Interviewer: The target is a PKD domain-containing protein from Methanosarcina, possibly just one domain of it: SSTKQNPTHKYSKAGKYTVTLKVTNAAGSNTVTKSNYITVTGTSQAPVADFWGWPLSGKAPLKVTFTETSKGSPTSWKWDFGDGKSSTEKSPTHTYSAARTYTVKLTATNAAGSSTKTKWNYIKVAK

The starting design is a 91-residue minibinder: DALAELAEQIASELPDLAREELGLSEGDEILEVKVFQYDPEAGVLYVEVDIKRDGSTEEHGLVFEIPVDIPSSELREYLEEELGEFSLEEV

Predicted complex (target, then binder):
Amino acid sequence: SSTKQNPTHKYSKAGKYTVTLKVTNAAGSNTVTKSNYITVTGTSQAPVADFWGWPLSGKAPLKVTFTETSKGSPTSWKWDFGDGKSSTEKSPTHTYSAARTYTVKLTATNAAGSSTKTKWNYIKVAK
Amino acid sequence: DALAELAEQIASELPDLAREELGLSEGDEILEVKVFQYDPEAGVLYVEVDIKRDGSTEEHGLVFEIPVDIPSSELREYLEEELGEFSLEEV
Repeated sequence: SSTKQNPTHKYSKAGKYTVTLKVTNAAGSNTVTKSNYITVTGTSQAPVADFWGWPLSGKAPLKVTFTETSKGSPTSWKWDFGDGKSSTEKSPTHTYSAARTYTVKLTATNAAGSSTKTKWNYIKVAK
Repeated sequence: DALAELAEQIASELPDLAREELGLSEGDEILEVKVFQYDPEAGVLYVEVDIKRDGSTEEHGLVFEIPVDIPSSELREYLEEELGEFSLEEV
């Protein structure tokens, strides 16, 4: 359609984004989400892998609960926790024993294919 | 509500800064910028920039911390420095 201009510079320059603020304290957590979002369209029906973890930092040993938030209705999951260990649970809990920074990866799979999300320097474990 | 104001400033400034500092081309996409966690003991907000490289199906989250007491006038330079710690070739 002529109304659909070539948007390559507009949506990137305009900075379409989702802003989520989650406040965590001893009583629990609250989430504040502000969204200005463009759907990136593709031809694939594969999942869009995504996740978050909590806590993201602390002293060793650090127990982190990971929550899977992928789109596209995955039917299987593969986690790489960055410490040489893995899991196929949807939303695993994992304990990091050594003090270092870990990059975490999730691969989500459905009948149409797989996608991978890598969060760099995501978990920071201190002595 | 200073925390909400900081999050809004991050959301307004970070997308363009991320594209500039990471050297993203027109085919590379910033899919989402998240200010997703607050740690009141450490006094930081956790921020994530999600990107997808042209021709790739993989998504990458670049995660870093922002001090909640950062002066508004220093935020841009702080974000530029934090973004500079990531290599587009690795992501």

Where do they meet?

Designer: The binder's third strand pairs with the backbone of target Thr116, Thr118 and Trp120, while acidic side chains on its second strand meet target Lys117 and Lys119. These structures, and every gain or loss discussed, are computational estimates, not measurements.

Interviewer: With that design as the template, do you estimate that E48Y with D50S strengthens, weakens or preserves binding?

Designer: Weakens it greatly, by this estimate. On the second strand, binder Glu48 forms salt bridges with target Lys117 and Lys119, and binder Asp50 with Lys117. The mutant cannot be placed reliably, plausibly because neutral side chains cannot replace those charge pairs.

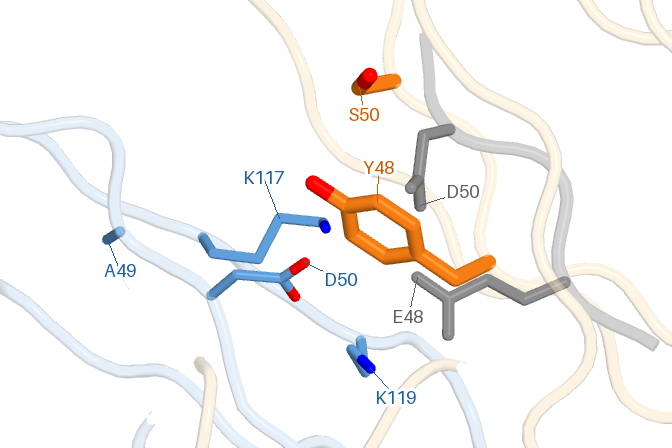
E48Y and D50S near target Asp50, Lys117 and Lys119, with old side chains gray, new ones orange and target residues blue. Throughout, dashed lines are the polar contacts of just the one model drawn; the text goes by what most predictions agree on, which may be fewer bonds.

Interviewer: Is predicted binding lower or higher after E58Y?

Designer: Lower. Binder Glu58, in a loop, only grazes target Thr116. With tyrosine the binding arrangement becomes uncertain, which that faint contact hardly explains.

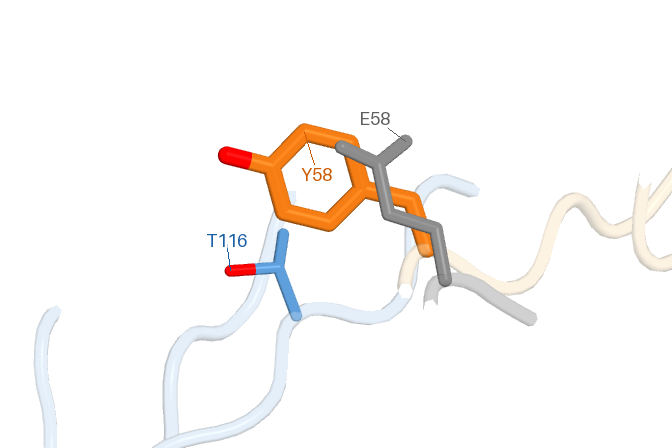
E58Y beside target Thr116.

Interviewer: Consider A11R, F36L and V63I together. Do they raise, lower or preserve binding?

Designer: They lower it sharply, in the prediction. Binder Ala11 brushes target Val19, Phe36 contacts target Lys22 and Leu56, and Val63 rests on target Tyr122. No dependable complex emerges, and no single mutation can be blamed.

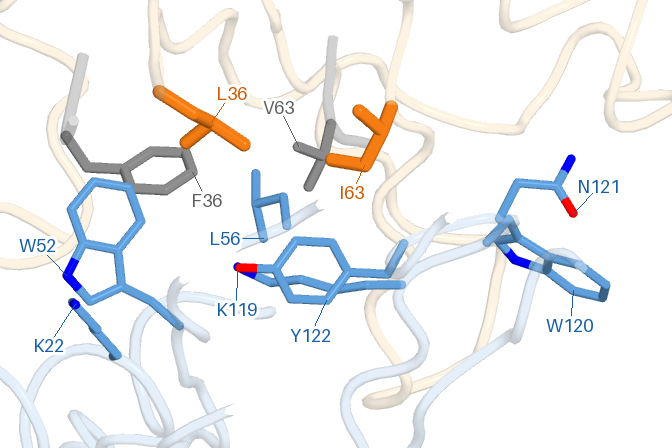
V63I and F36L among target Lys22, Leu56, Trp120 and Tyr122.

Interviewer: Is the interaction likely to be reinforced by E29Y?

Designer: No, it is predicted to be badly undermined. Binder Glu29, on the first strand, has no lasting target contact, so the contacts don't explain why the mutant lacks a clear placement.

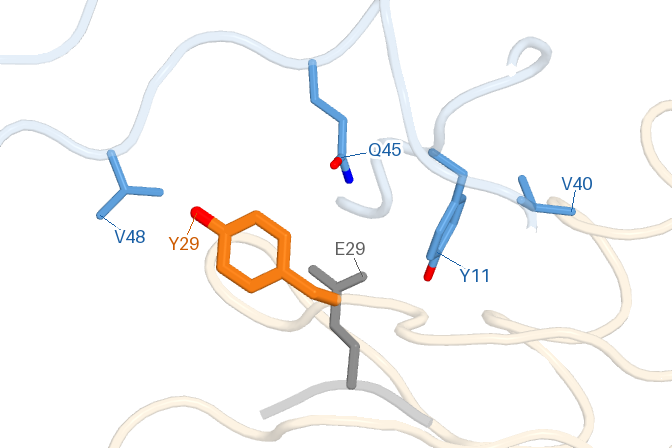
E29Y with target Tyr11, Val40, Gln45 and Val48.

Interviewer: What's the verdict on R19P with H60L?

Designer: Unfavourable, with much weaker predicted binding and no trustworthy pose. Binder His60 lies against target Trp120 and hydrogen-bonds to it. Leucine's side chain cannot make that bond, and proline may disrupt the first helix; either could matter.

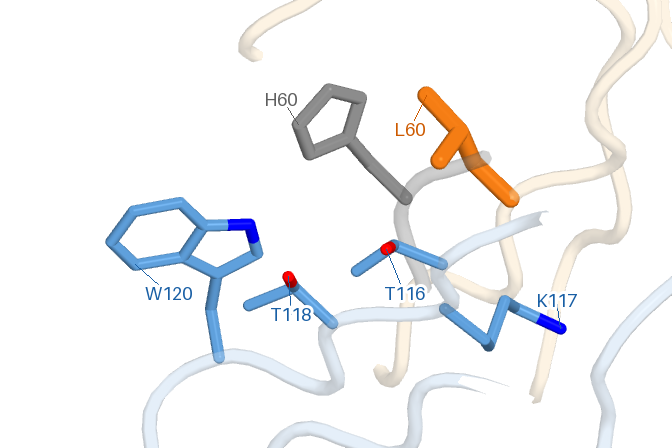
H60L near target Thr118 and Trp120.

Interviewer: What's your best estimate for F36Q, E58H and E80K together?

Designer: They strengthen binding, by this estimate, and this mutant becomes the template. Binder His58 sits against target Thr116 and Thr118, hydrogen-bonding to the latter, so its compact polar ring may suit these threonines. As the binder shifts, Gln36 trades phenylalanine's contacts for light touches on target Phe51, Trp52 and Lys119, and binder Glu65 loses its salt bridge to target Lys124. Binder position 80 stays out of steady contact. The credit can't be divided.

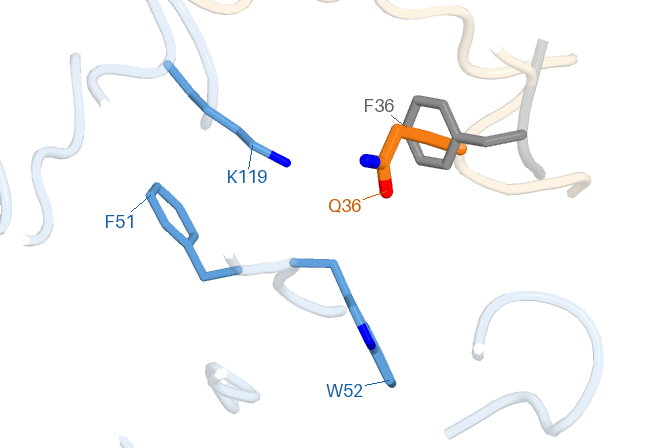
F36Q near target Phe51, Trp52 and Lys119.

Interviewer: Is binding lower or higher after E48D, E85S and F86L?

Designer: Lower, as modelled. Binder Asp48 bridges only to target Lys119, perhaps being too short to reach Lys117 as well. In the shifted pose, binder Ser85 loses a faint contact with target Asn121, and Leu86 leans on that asparagine, whereas phenylalanine met target Trp120.

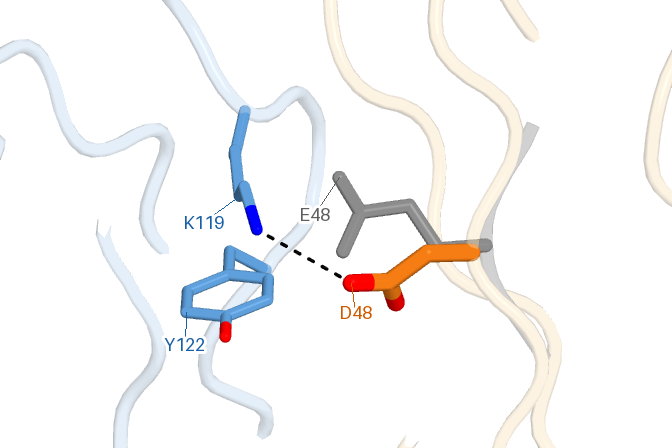
E48D near target Lys119 and Tyr122.

Interviewer: Consider G61I with F86Y. What happens to binding?

Designer: It is predicted to fall steeply, with no reliable pose. Binder Gly61 pairs with the backbone of target Thr118 and Trp120, and binder Phe86 rests on that tryptophan. A branched side chain may crowd the paired strands, though tyrosine could contribute.

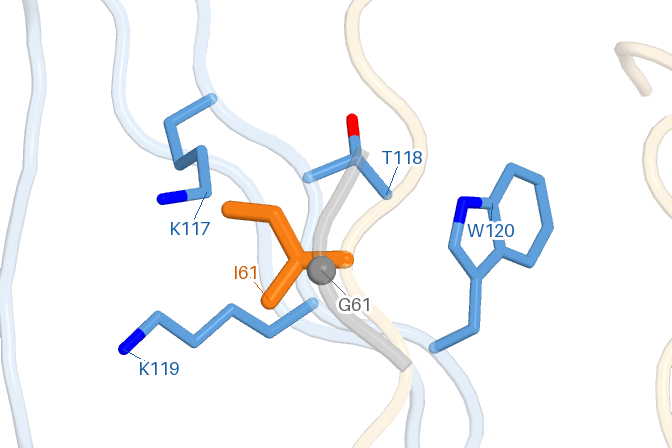
G61I beside target Thr118 and Trp120.

Interviewer: Are K34N and Y46W likely to reinforce the interaction?

Designer: No, the prediction is far weaker. Neutral asparagine loses binder Lys34's salt bridge to target Asp50. Binder Tyr46 lies on target Trp54 and Leu56; the larger tryptophan meets Leu56, Ser57 and Lys124 instead. Binder Asp39 also leaves Trp54 as the pose moves.

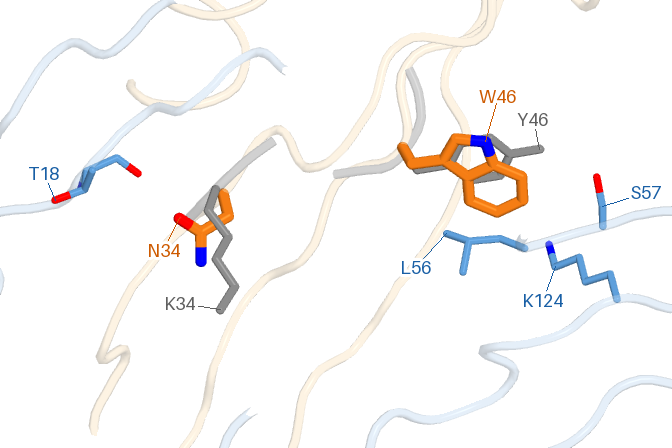
Y46W and K34N with target Thr18, Leu56, Ser57 and Lys124.

Interviewer: What's the verdict on D39I, H58S and E59F?

Designer: Very unfavourable for computed binding, and the docking is uncertain. Three contacting binder residues change at once: Asp39 on target Trp54, His58 on the target threonines, and the strand-pairing Glu59 against target Lys117. Phenylalanine may suit that lysine less than an acid does.

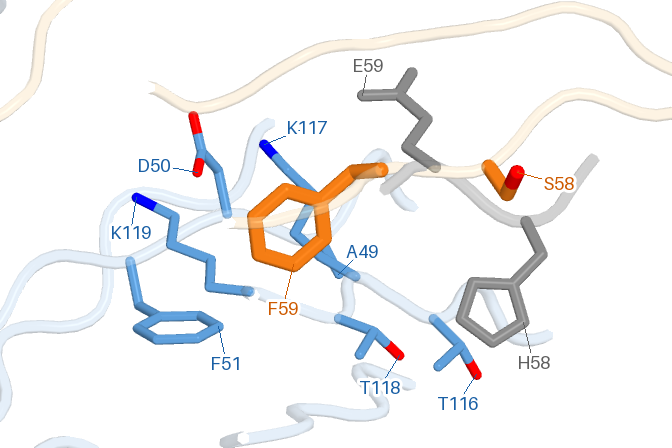
E59F and H58S near target Thr116, Lys117 and Thr118.

Interviewer: Would you estimate that E21R strengthens, weakens or preserves binding?

Designer: Strengthens, by this estimate, so it joins the template. Neither residue at this first-helix position steadily touches the target. The charge reversal may act within the binder, but the contacts give no explanation.

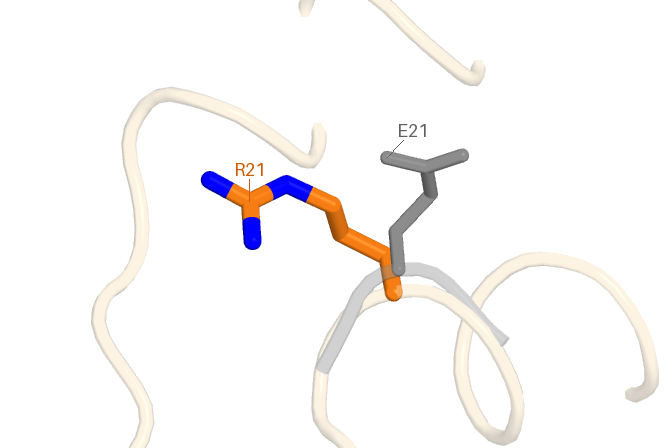
E21R, with no target residue close enough to draw.

Interviewer: Is binding lower or higher after V68A with Y78R?

Designer: Higher, as predicted, and both are carried forward. These loop and second-helix positions make no steady target contact before or after. The binder shifts and its Tyr46 gains a hydrogen bond to target Ser57, suggesting an indirect effect.

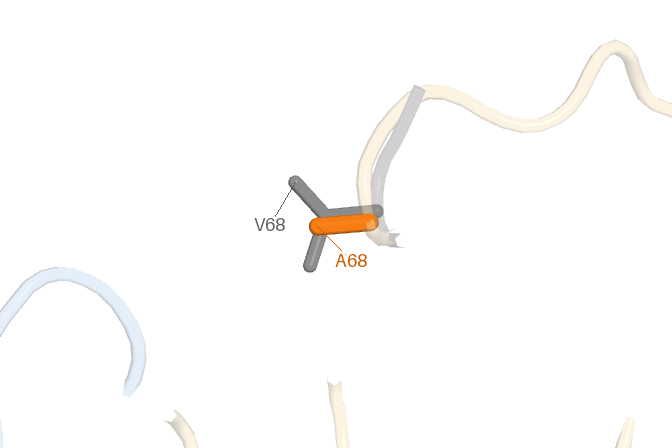
V68A, with no target residue within drawing range.

Interviewer: Consider I30V with V35I. Do they raise, lower or preserve binding?

Designer: They lower it, in the model. Both first-strand positions gain contacts: binder Val30 grazes target Lys16 and Tyr17, while Ile35 pairs with target Thr20's backbone and touches Leu21. However, the binder moves, and its Tyr46 loses the bond to target Ser57.

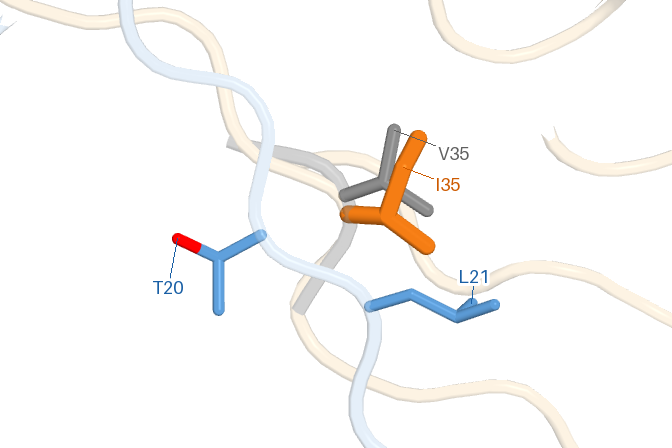
V35I beside target Thr20 and Leu21.

Interviewer: Is the interaction likely to be reinforced by E5A with L6I?

Designer: No, it is expected to weaken. These first-helix positions have no steady target contact in either form. The pose shifts, but the contacts don't reveal why.

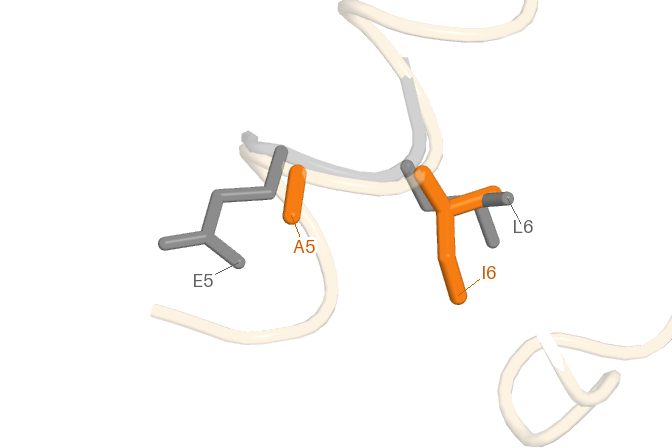
E5A and L6I, with no target residue close enough to show.

Interviewer: What's the verdict on V35I alone?

Designer: Unfavourable, with much weaker predicted binding. Binder Ile35 gains backbone bonds to target Thr20 and Lys22 and touches Leu21, yet the bond to target Ser57 goes again. The new contacts may come at the cost of a better overall fit, and I30V apparently softens that loss.

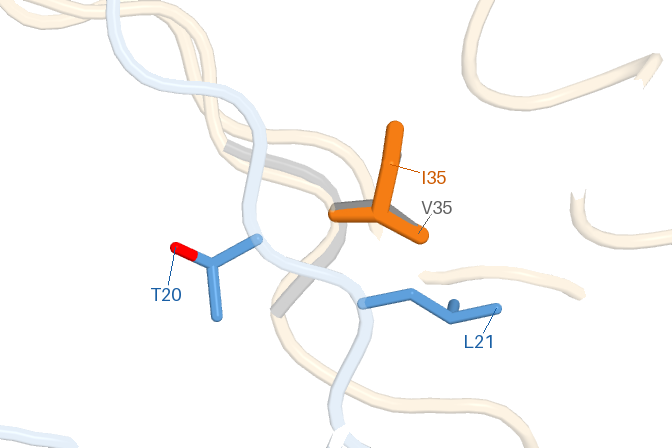
V35I near target Thr20 and Leu21.

Interviewer: And your best estimate for L6I alone?

Designer: It weakens binding, by this estimate, so E5A isn't needed for a loss. Neither side chain steadily meets the target, but the pose moves. Isoleucine branches near the backbone and may fit the helix less well.

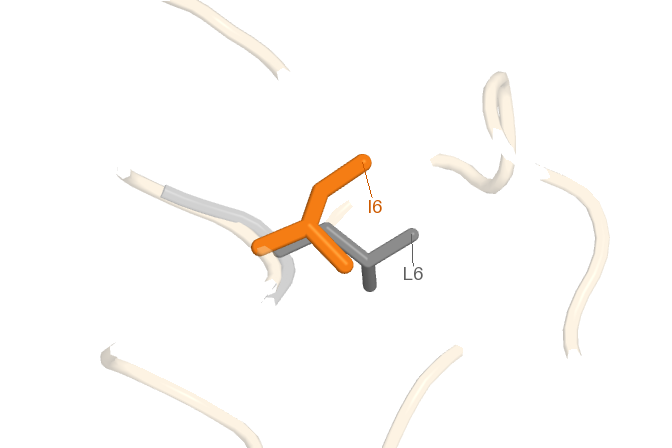
L6I, with no target residue near enough to draw.

Interviewer: Is binding lower or higher after G61W?

Designer: Far lower, as computed, with no convincing placement. Here the glycine substitution stands alone, supporting the inference that pairing with target Thr118 and Trp120 leaves little room for bulk.

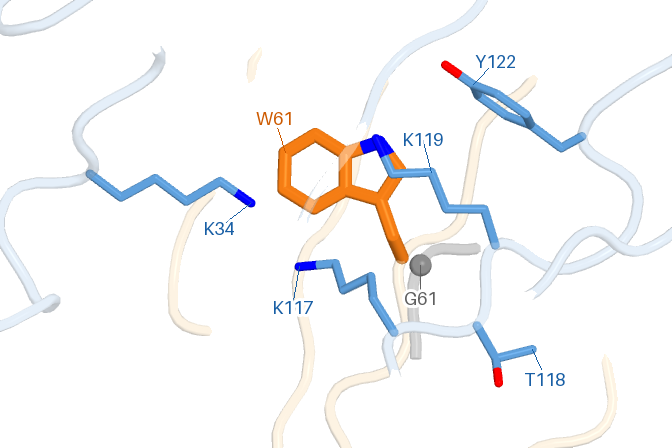
G61W among target Lys117, Thr118, Lys119 and Tyr122.

Interviewer: Consider L6I with V33T. Do they raise, lower or preserve binding?

Designer: They lower predicted binding. The pose shifts, and threonine loses binder Val33's light first-strand contact with target Val19. Since L6I is unfavourable alone, V33T's share is unclear.

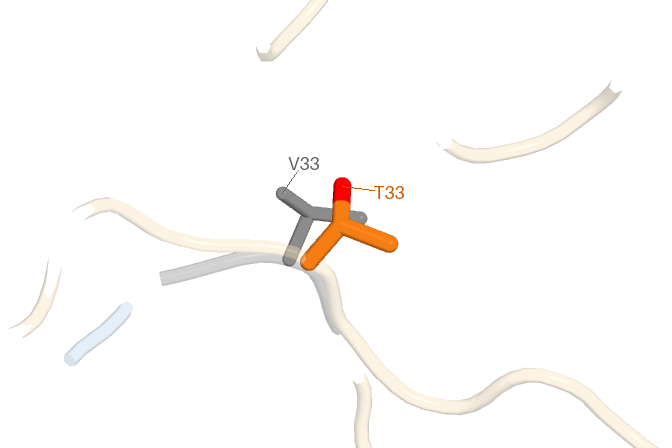
V33T, with no target residue in drawing range.

Interviewer: Which design comes out best overall?

Designer: The one carrying E21R, F36Q, E58H, V68A, Y78R and E80K, predicted to bind far better than the start, with a confidently modelled interface: DALAELAEQIASELPDLARERLGLSEGDEILEVKVQQYDPEAGVLYVEVDIKRDGSTHEHGLVFEIPADIPSSELRERLKEELGEFSLEEV

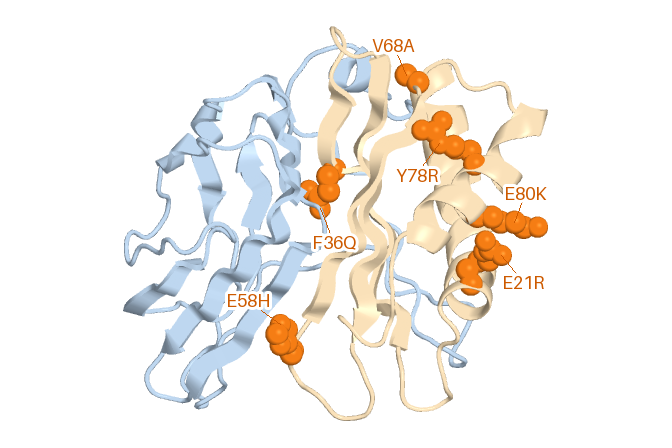
The whole final complex, with the target pale blue, the binder pale orange and side chains that differ from the start as orange spheres.

Interviewer: So what does this target want from a binder?

Designer: The predictions favor a strand paired with target Thr116, Thr118 and Trp120 through binder Glu59, Gly61 and Val63, with glycine preferred over bulk at 61. Binder His60, Leu62, Phe86 and Val91 supply rings and nonpolar surface around target Trp120, while binder His58 offers a hydrogen bond to target Thr118.

They also favor complementary charges: binder Glu48 and Asp50 facing the target's Lys117 and Lys119 patch, and binder Lys34 facing target Asp50. Binder Gln37, Asp39 and Tyr46 cover the patch around target Trp54 and Leu56, with the tyrosine also bonding to target Ser57.

They argue against large residues at binder position 61, isoleucine at 6 or 35, and tyrosine at 29 or 58. Removing the salt bridges also looks costly, though that evidence comes from combined mutations. Extra contacts alone do not ensure better predicted binding.